# Minibinder variants against a Shewanella DUF4136 domain-containing protein

Target, a DUF4136 domain-containing protein from Shewanella: MSRLLFLLLCGMPLYVNACGVHQDAGFSFVSEPGSLPIFERIIHERQHGTFSNLDKPEHFKLYSFTNALSKSDQQMSFSLFEAVKGHYSEILFSEMIVVQERASMPSSSDLLLISELDVLDALASKQLSWPDAKSQGLVRINGLPQDIAMLDKWFSDLFPSDRVN

Starting minibinder: QIVTYDFSGYNIIGYRLVLKRSKDTGELYIETQYFLAFKDDKEHKEVYVLYVYEDKDTGRYHVNFGYDLNQ

Here is the predicted structure of the unmutated complex.
């Protein structure tokens, strides 16, 4: 969550008629619950060069993440929403990890990881821990509460904070 | 049915929160406006806006992408 958003006060002028904001010549879309703060934070971190992987090809970032998942004994399938690209995929576990396009919008019960590939690559390369990714607003999990808790625990174990021995 | 987009090539160069009143319900809500420019447009000669509304029933965001309405 950006500090600039916190500095904007609720005392902004009351706007009785919002019809002007719907006159754009562009396009419209719908995004996932909780994804706006993720979108904002990730673009902000990219602007400030927080991650050293900006020049890394996107498919290598994805491979880095899935390779890290493959080394774990846990195997949960989930969907991925890339909040800046607006792109949905599925990460399916069976005998191997398969990543494929998602043909339809997820339901509220679908287990959905919201982030971006540079963040996921940073987790896989140990530049970022899962607890820090959560606290910095770089990731979000949507889905049924039990599924969220299971995925959260898995990623906490897989991408732990550095610790003083 | 899935609308694809990609904002990776943009910087957020500003934003605004606009307090609005719903025509249908009369309730107050906040519209978030993100001002975007291409990363290589250092003079910000072309500014685009994301107009964002949250559907409080579903939590989903409805987003309109377009030009600055004051242009």
């Amino acid at each position: 969550m950006s500090r600039l958003l916190f500095l904007l006060l609720c005392g902004m002028p009351l706007y009785v008629n919002a019809c002007g904001v719907h006159q754009d010549a562009g396009f419209s879309f719908v995004s996932e619950p909780g994804s706006l703060p993720i979108f904002e934070r990730i673009i902000h971190e990219r602007q400030h060069g927080t991650f050293s992987n900006l020049d890394k090809p996107e498919h290598f970032k994805l491979y880095s993440f899935t390779n890290a998942l493959s080394k774990s004994d846990q195997q949960m399938s989930f969907s991925l929403f890339e909040a800046v690209k607006g792109h949905y995929s599925e990460i399916l576990f069976s005998e191997m990890i398969v990543v494929q396009e998602r043909a339809s919008m997820p339901s509220s019960s679908d287990l959905l990881l919201i982030s971006e590939l540079d963040v996921l690559d940073a987790l896989a390369s140990k530049q970022l821990s899962w607890p820090d990714a959560k606290s910095q607003g770089l990731v979000r999990i949507n889905g049924l509460p039990q599924d969220i808790a299971m995925l959260d625990k898995w990623f906490s174990d897989l991408f732990p904070s550095d610790r003083v021995n | 049915q899935i609308v694809t987009y990609d904002f990776s090539g943009y910087n957020i160069i500003g934003y605004r929160l606009v307090l609005k009143r719903s025509k249908d319900t009369g309730e107050l809500y906040i519209e978030t406006q993100y001002f975007l420019a291409f990363k290589d447009d250092k003079e910000h000669k072309e500014v685009y806006v994301l107009y964002v509304y949250e559907d409080k029933d579903t939590g989903r965001y409805h987003v309109n992408f377009g030009y600055d309405l004051n242009q």

All structures and binding effects here are computed rather than measured, and may be mistaken.

## L69->Q

L69->Q is likely a wash. In the starting design, this leucine in the binder's C-terminal loop rests against target Q23. The glutamine finds no lasting partner and the binding pose shifts, which suggests that the contact adds little. The starting design remains the current lead.

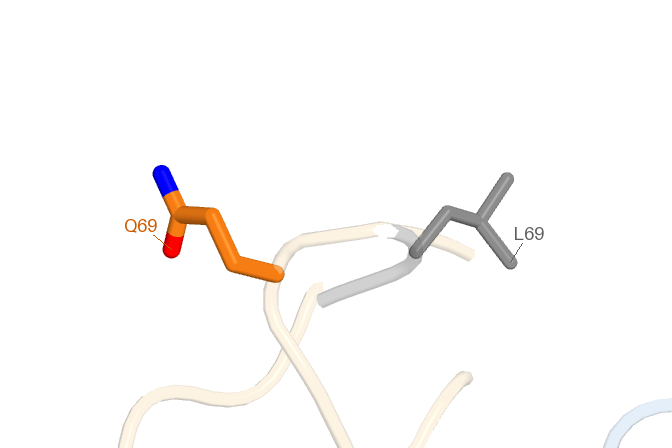
L69->Q with the old binder laid onto the new pose, old side chain gray and new one orange; target residues, blue in other close-ups, are too distant to appear. In every panel, a dashed line is a polar contact in that particular model; the text follows the consensus of the predictions, so the two can differ.

## I2->Q/R16->K/F65->L

The I2->Q/R16->K/F65->L variant is predicted to reduce affinity. In the current lead, binder I2 nestles against target Y88, S104 and M105. Binder F65, in strand 4, forms backbone hydrogen bonds with target G26 and F27 and lies against F27, while binder R16 has no steady contact. The variant cannot be placed reliably on the target. Poorer nonpolar packing at position 2 or 65 is a plausible cause, but neither is tested alone.

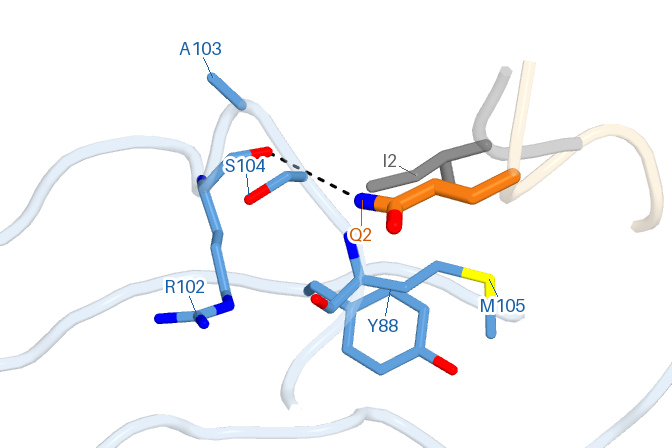
I2->Q beside target Y88 and R102 to M105.

## D6->Q/L19->V/Y29->I

The D6->Q/L19->V/Y29->I mutant is expected to bind far less avidly than the current lead. Of these binder residues, only loop residue D6 meets the target, at K85, and the variant has no dependable pose. Removing a negative charge beside a lysine could hurt. So could changing binder L19 and Y29, which may support the fold from strands 1 and 2.

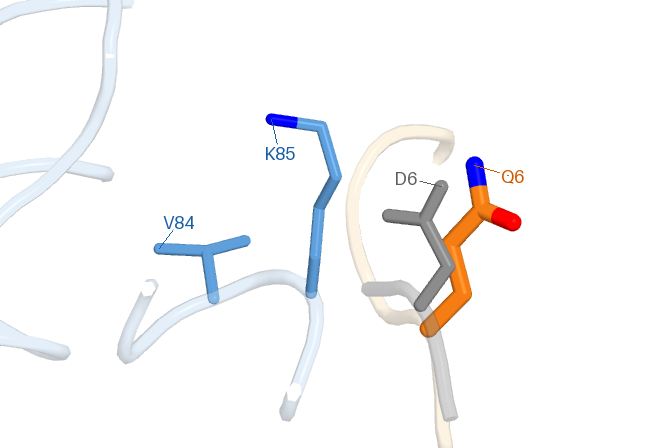
D6->Q near target V84 and K85, with the variant laid onto the earlier pose.

## I12->W

Owing to I12->W, the complex is predicted to weaken. Binder I12, in strand 1, sits against I43 on the target's helix, and its backbone hydrogen-bonds to target Q47. With tryptophan, no convincing bound arrangement emerges. The large indole ring is probably too bulky for a site that accommodates isoleucine.

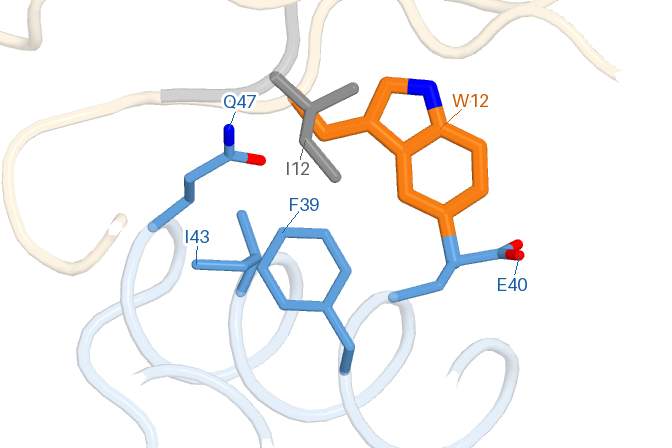
I12->W among target F39, E40, I43 and Q47.

## S8->K/V63->P

S8->K/V63->P is likely a major setback. Binder loop residue S8 hydrogen-bonds to target R46, and binder V63 pairs the backbone of strand 4 with target F29. The variant's placement is uncertain, and either substitution could be responsible. Lysine brings a positive charge toward an arginine, while proline lacks the amide hydrogen used in strand pairing and tends to distort a strand.

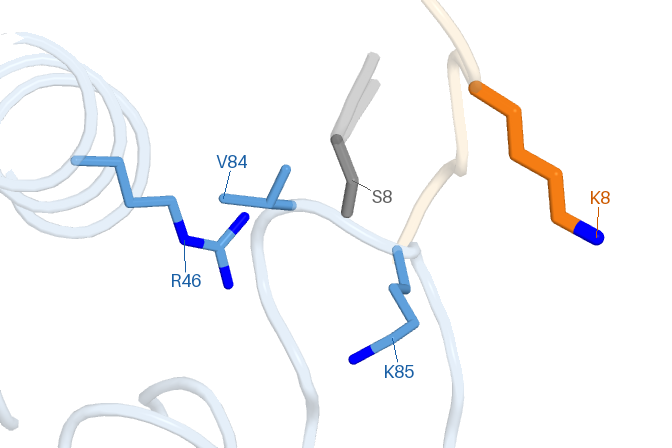
S8->K near target R46, V84 and K85, with the variant laid onto the earlier pose.

## Y15->K

For the binder in complex with the target, Y15->K is predicted to enhance affinity greatly. The strand 1 tyrosine leans on target L8, whereas the lysine lies against target E40 and forms a salt bridge with it. The pose shifts, and binder Y61 gains contacts with target E32 and P33. Pairing a positive side chain with this acidic spot on the helix probably drives the gain. This design becomes the current lead.

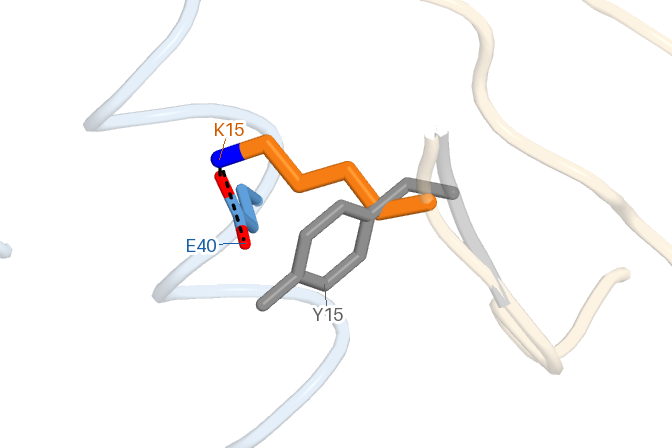
Y15->K and target E40, with the old binder laid onto the new pose.

## T58->A/R60->Y/Y67->N

The T58->A/R60->Y/Y67->N mutant is expected to bind less avidly than the current lead. Binder R60, in strand 4, runs along target V30 to P33 and M105, forming a salt bridge with E32 and a hydrogen bond to the P106 backbone. Tyrosine keeps only the V30 contact. Binder A58 loses a faint touch on target P33, and N67 only skims target H22 to D24, where Y67 rested on H22.

The pose shifts, with binder T4 gaining contacts at target G86 while binder Y5 and S8 lose some of theirs. The arginine looks like the main loss, although its effect is not isolated.

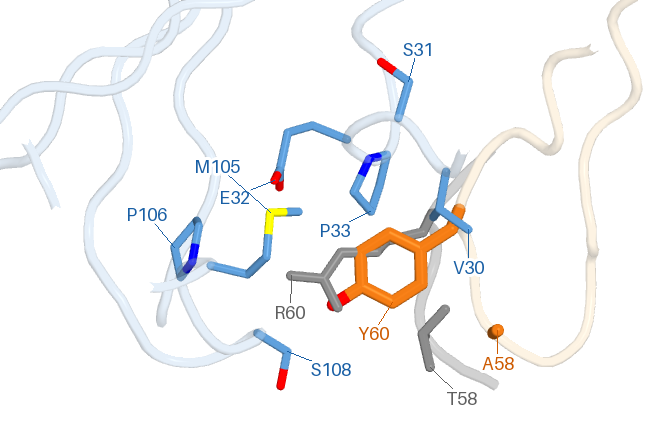
R60->Y and T58->A with target V30 to P33, M105, P106 and S108.

## I12->L/Y51->A/G66->Y

With I12->L/Y51->A/G66->Y, the modelled complex weakens. Binder L12 keeps the backbone hydrogen bond to target Q47 but loses isoleucine's packing against E40 and I43. Binder A51 gives up a slight contact with target Q23, and Y66 grazes target D24 and G26. In the shifted pose, binder R60 also stops packing against target S31 and E32. Side-chain shape at position 12 may matter, but the other substitutions could contribute.

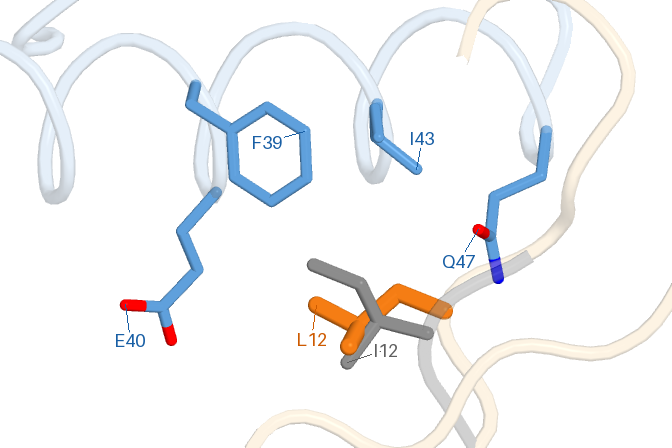
I12->L among target F39, E40, I43 and Q47.

## Y67->M

Y67->M likely makes little difference. The binder's strand 4 tyrosine lies against target H22, whereas methionine holds no steady contact and the pose shifts. The H22 contact therefore appears dispensable. The current lead keeps its tyrosine.

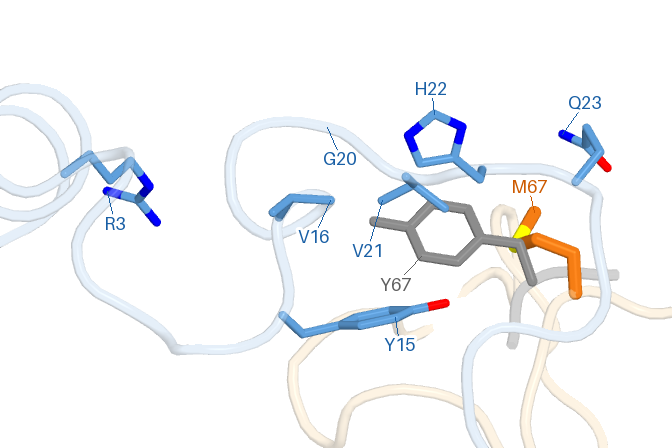
Y67->M with target R3, Y15, V16 and G20 to Q23.

## K15->E

K15->E is predicted to reduce affinity sharply. The salt bridge to target E40 disappears, and two negative charges now sit close together. Elsewhere, binder Y61 loses its contact with target P33, and binder Y5 gains a hydrogen bond to the backbone of target A83. Lysine far outperforms both tyrosine and glutamate here, which points to charge complementarity with E40.

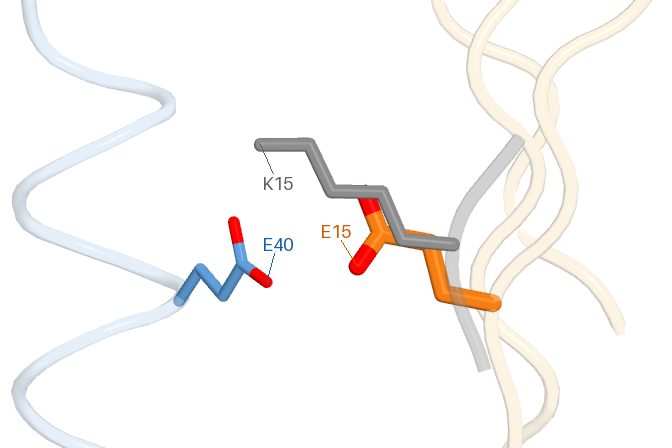
K15->E beside target E40.

## V3->S/G66->V/Y67->K

The V3->S/G66->V/Y67->K mutant is expected to bind more avidly than the current lead. In the binder's N-terminal loop, position 3 trades packing against target F29 for light contact with K85 and G86. In strand 4, V66 just reaches target G26, and K67 loses the tyrosine's contact with target H22. The pose shifts, but these contacts do not explain the gain. All three substitutions join K15 in the current lead.

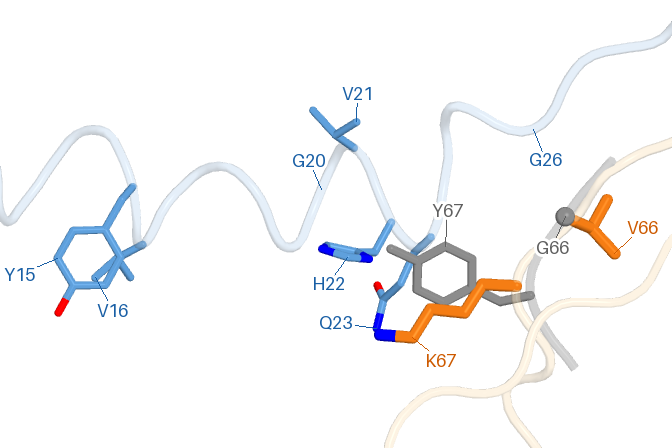
Y67->K and G66->V with target Y15, V16, G20 to Q23 and G26.

## Y51->A/V52->A

Owing to Y51->A/V52->A, the complex is predicted to strengthen. Both positions lie in binder strand 3. Position 51 has no steady target contact before or after, while A52 still meets target L36 as valine did. Binder Y34 gains a contact with target F39, so the smaller side chains may let the sheet settle better against the helix. Neither can be credited alone, and both are carried forward into the current lead.

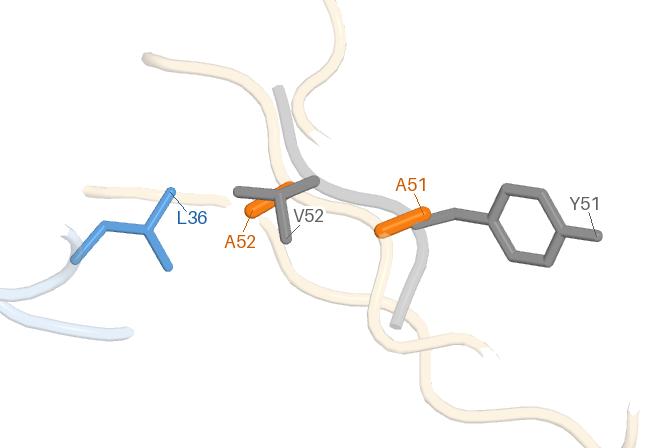
V52->A and Y51->A with target L36.

## S8->Y/F65->H

S8->Y/F65->H is likely a severe setback. It replaces the binder serine that hydrogen-bonds to target R46 and the phenylalanine that lies against target F27, and no reliable pose results. Tyrosine may crowd the loop site, and the more polar histidine may be a poorer partner for F27. Both positions also change in earlier unfavorable designs, always alongside other substitutions.

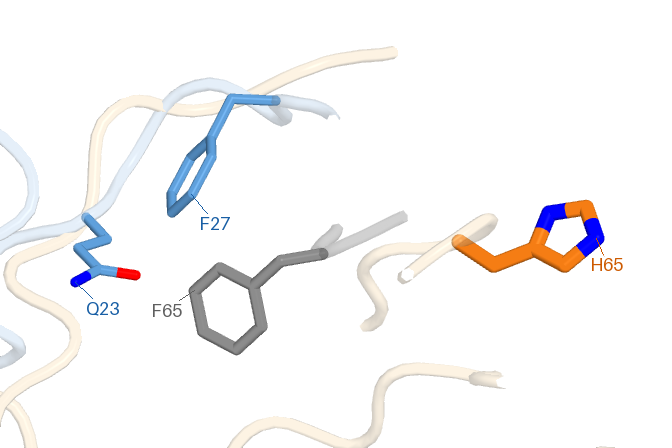
F65->H near target Q23 and F27, with the variant laid onto the earlier pose.

## N11->L/A52->F/G59->L

The N11->L/A52->F/G59->L variant is computed to lower affinity greatly. In the current lead, binder N11 rests against target Q47, A52 meets target L36, and G59 brushes target P33 and G34. The variant's bound position is unclear. Crowding by phenylalanine would fit the earlier gain with smaller strand 3 residues, but either leucine could also be at fault.

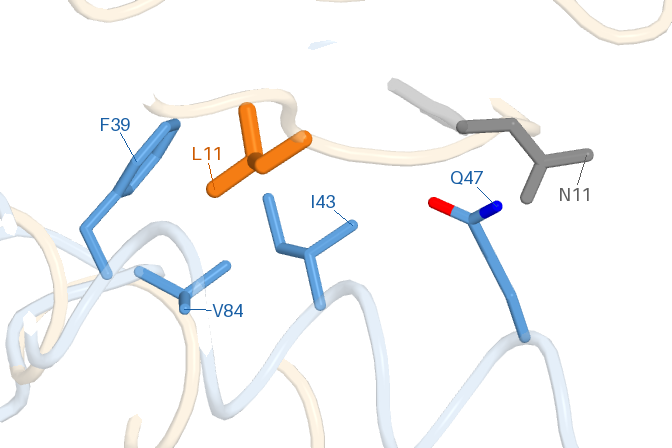
N11->L near target F39, I43, Q47 and V84, with the variant laid onto the earlier pose.

## L17->E/F38->D/G59->R

The L17->E/F38->D/G59->R mutant is expected to bind much as the current lead does. Binder position 17, in strand 1, has no steady target contact either way, and D38, in strand 2, loses a marginal one with target H22. Binder R59 now lies against target P33 without an evident net benefit. These positions seem to tolerate charge, but the substitutions are not kept.

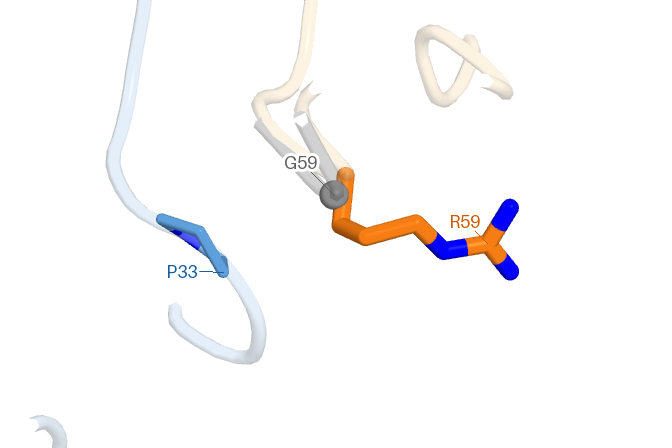
G59->R beside target P33.

## Y5->F/F38->D

With Y5->F/F38->D, the complex is predicted to hold about as well as before. Binder loop residue Y5 contacts target F27, F29, K85 and G86, with backbone hydrogen bonds to the last two. Phenylalanine retains only the F27 contact, and binder D38 again loses the light touch on target H22. The contacts do not explain why these losses cost so little. The current lead is unchanged.

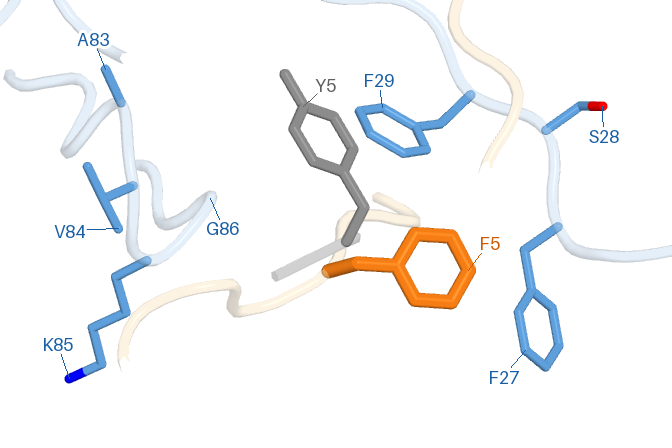
Y5->F with target F27 to F29 and A83 to G86.

## L69->P

L69->P is likely a wash. Neither leucine nor proline has a stable target partner at this point in the binder's C-terminal loop. Together with the neutral result for glutamine, this suggests that position 69 matters little to the interface. The leucine stays.

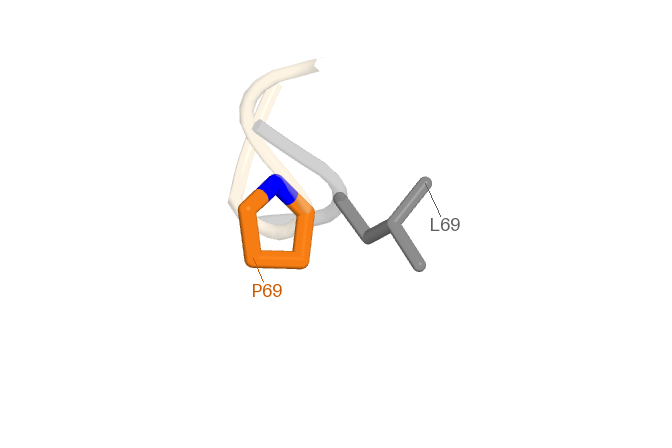
L69->P, with no target residue near enough to be drawn.

## L50->Q/A52->E/R60->F

The L50->Q/A52->E/R60->F variant is predicted to reduce affinity severely. Binder L50 and A52 cover the nonpolar target residues F39 and L36, while binder R60 supplies the salt bridge to target E32 and the hydrogen bond to P106. No trustworthy pose is found. Putting polar groups against a hydrophobic patch and removing the arginine's polar interactions could each be costly, and their shares cannot be separated.

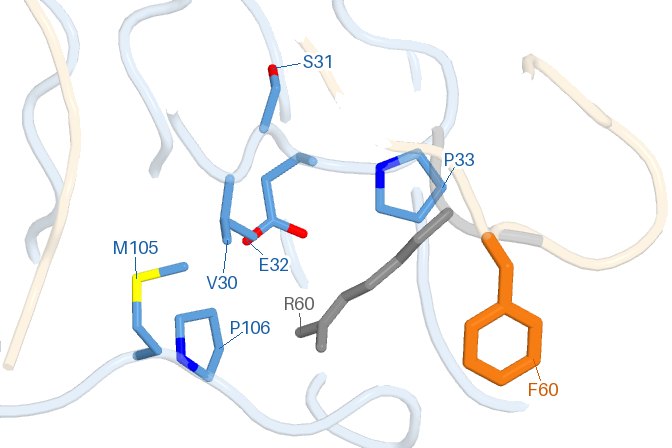
R60->F with target V30 to P33, M105 and P106.

## I2->P/V66->Y

The I2->P/V66->Y mutant is expected to bind about as avidly as the current lead. Binder P2 keeps the contacts with target Y88, S104 and M105 but loses A103. Binder Y66 only skims target D24 to G26, where valine grazed G26, and binder Y5 stops packing against target K85 and G86. Proline's nonpolar ring appears to be an adequate stand-in for isoleucine, but neither substitution is carried forward.

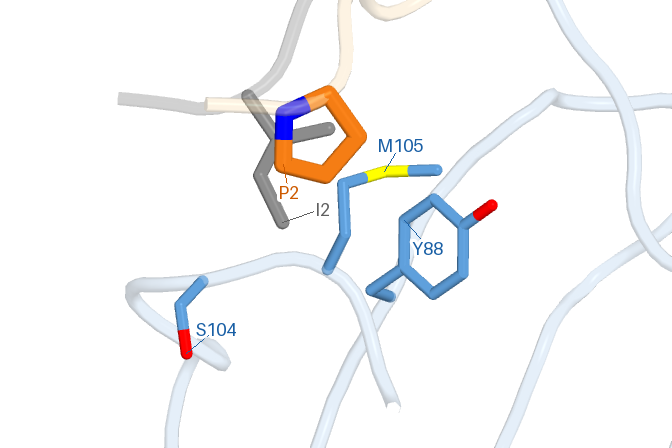
I2->P near target Y88, S104 and M105, with the old binder laid onto the new pose.

## V3->S/Y15->K/Y51->A/V52->A/G66->V/Y67->K

The best design overall combines these six substitutions. It is predicted to bind far better than the starting design, and its interface is modelled with confidence.

Final sequence: QISTYDFSGYNIIGKRLVLKRSKDTGELYIETQYFLAFKDDKEHKEVYVLAAYEDKDTGRYHVNFVKDLNQ

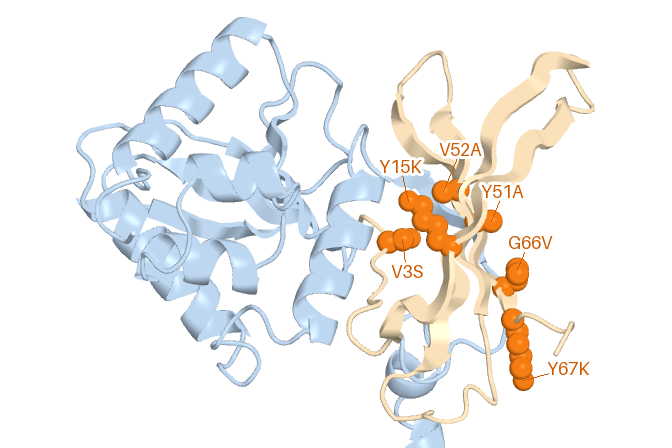
The whole final complex, with the target pale blue, the binder pale orange and side chains that differ from the start as orange spheres.

## What this target wants from a binder

The predictions most clearly favor a positive side chain at binder position 15, where lysine pairs with target E40 and glutamate fares far worse. Along the same helix, they favor nonpolar cover for target L36, F39 and I43, supplied by binder I12, L50 and a small residue such as A52. Binder Y34 adds packing and a hydrogen bond to target E40. Tryptophan at binder position 12 is disfavored, as are the combined designs with bulky or charged residues at 52.

The favored designs also pair binder strand 4 with the target's strand, through backbone hydrogen bonds from binder Y61, V63 and F65 to target S31, F29 and F27. They keep binder R60 for target E32. In the N-terminal loop, nonpolar binder residues at 2, 5 and 7 meet the target's aromatic side chains, and the small, polar S8 bonds to target R46.

On the evidence of combined substitutions, the predictions argue against proline at binder position 63, large residues at 8, and replacing R60 or F65. Binder positions 17, 38, 67 and 69 appear to allow more freedom.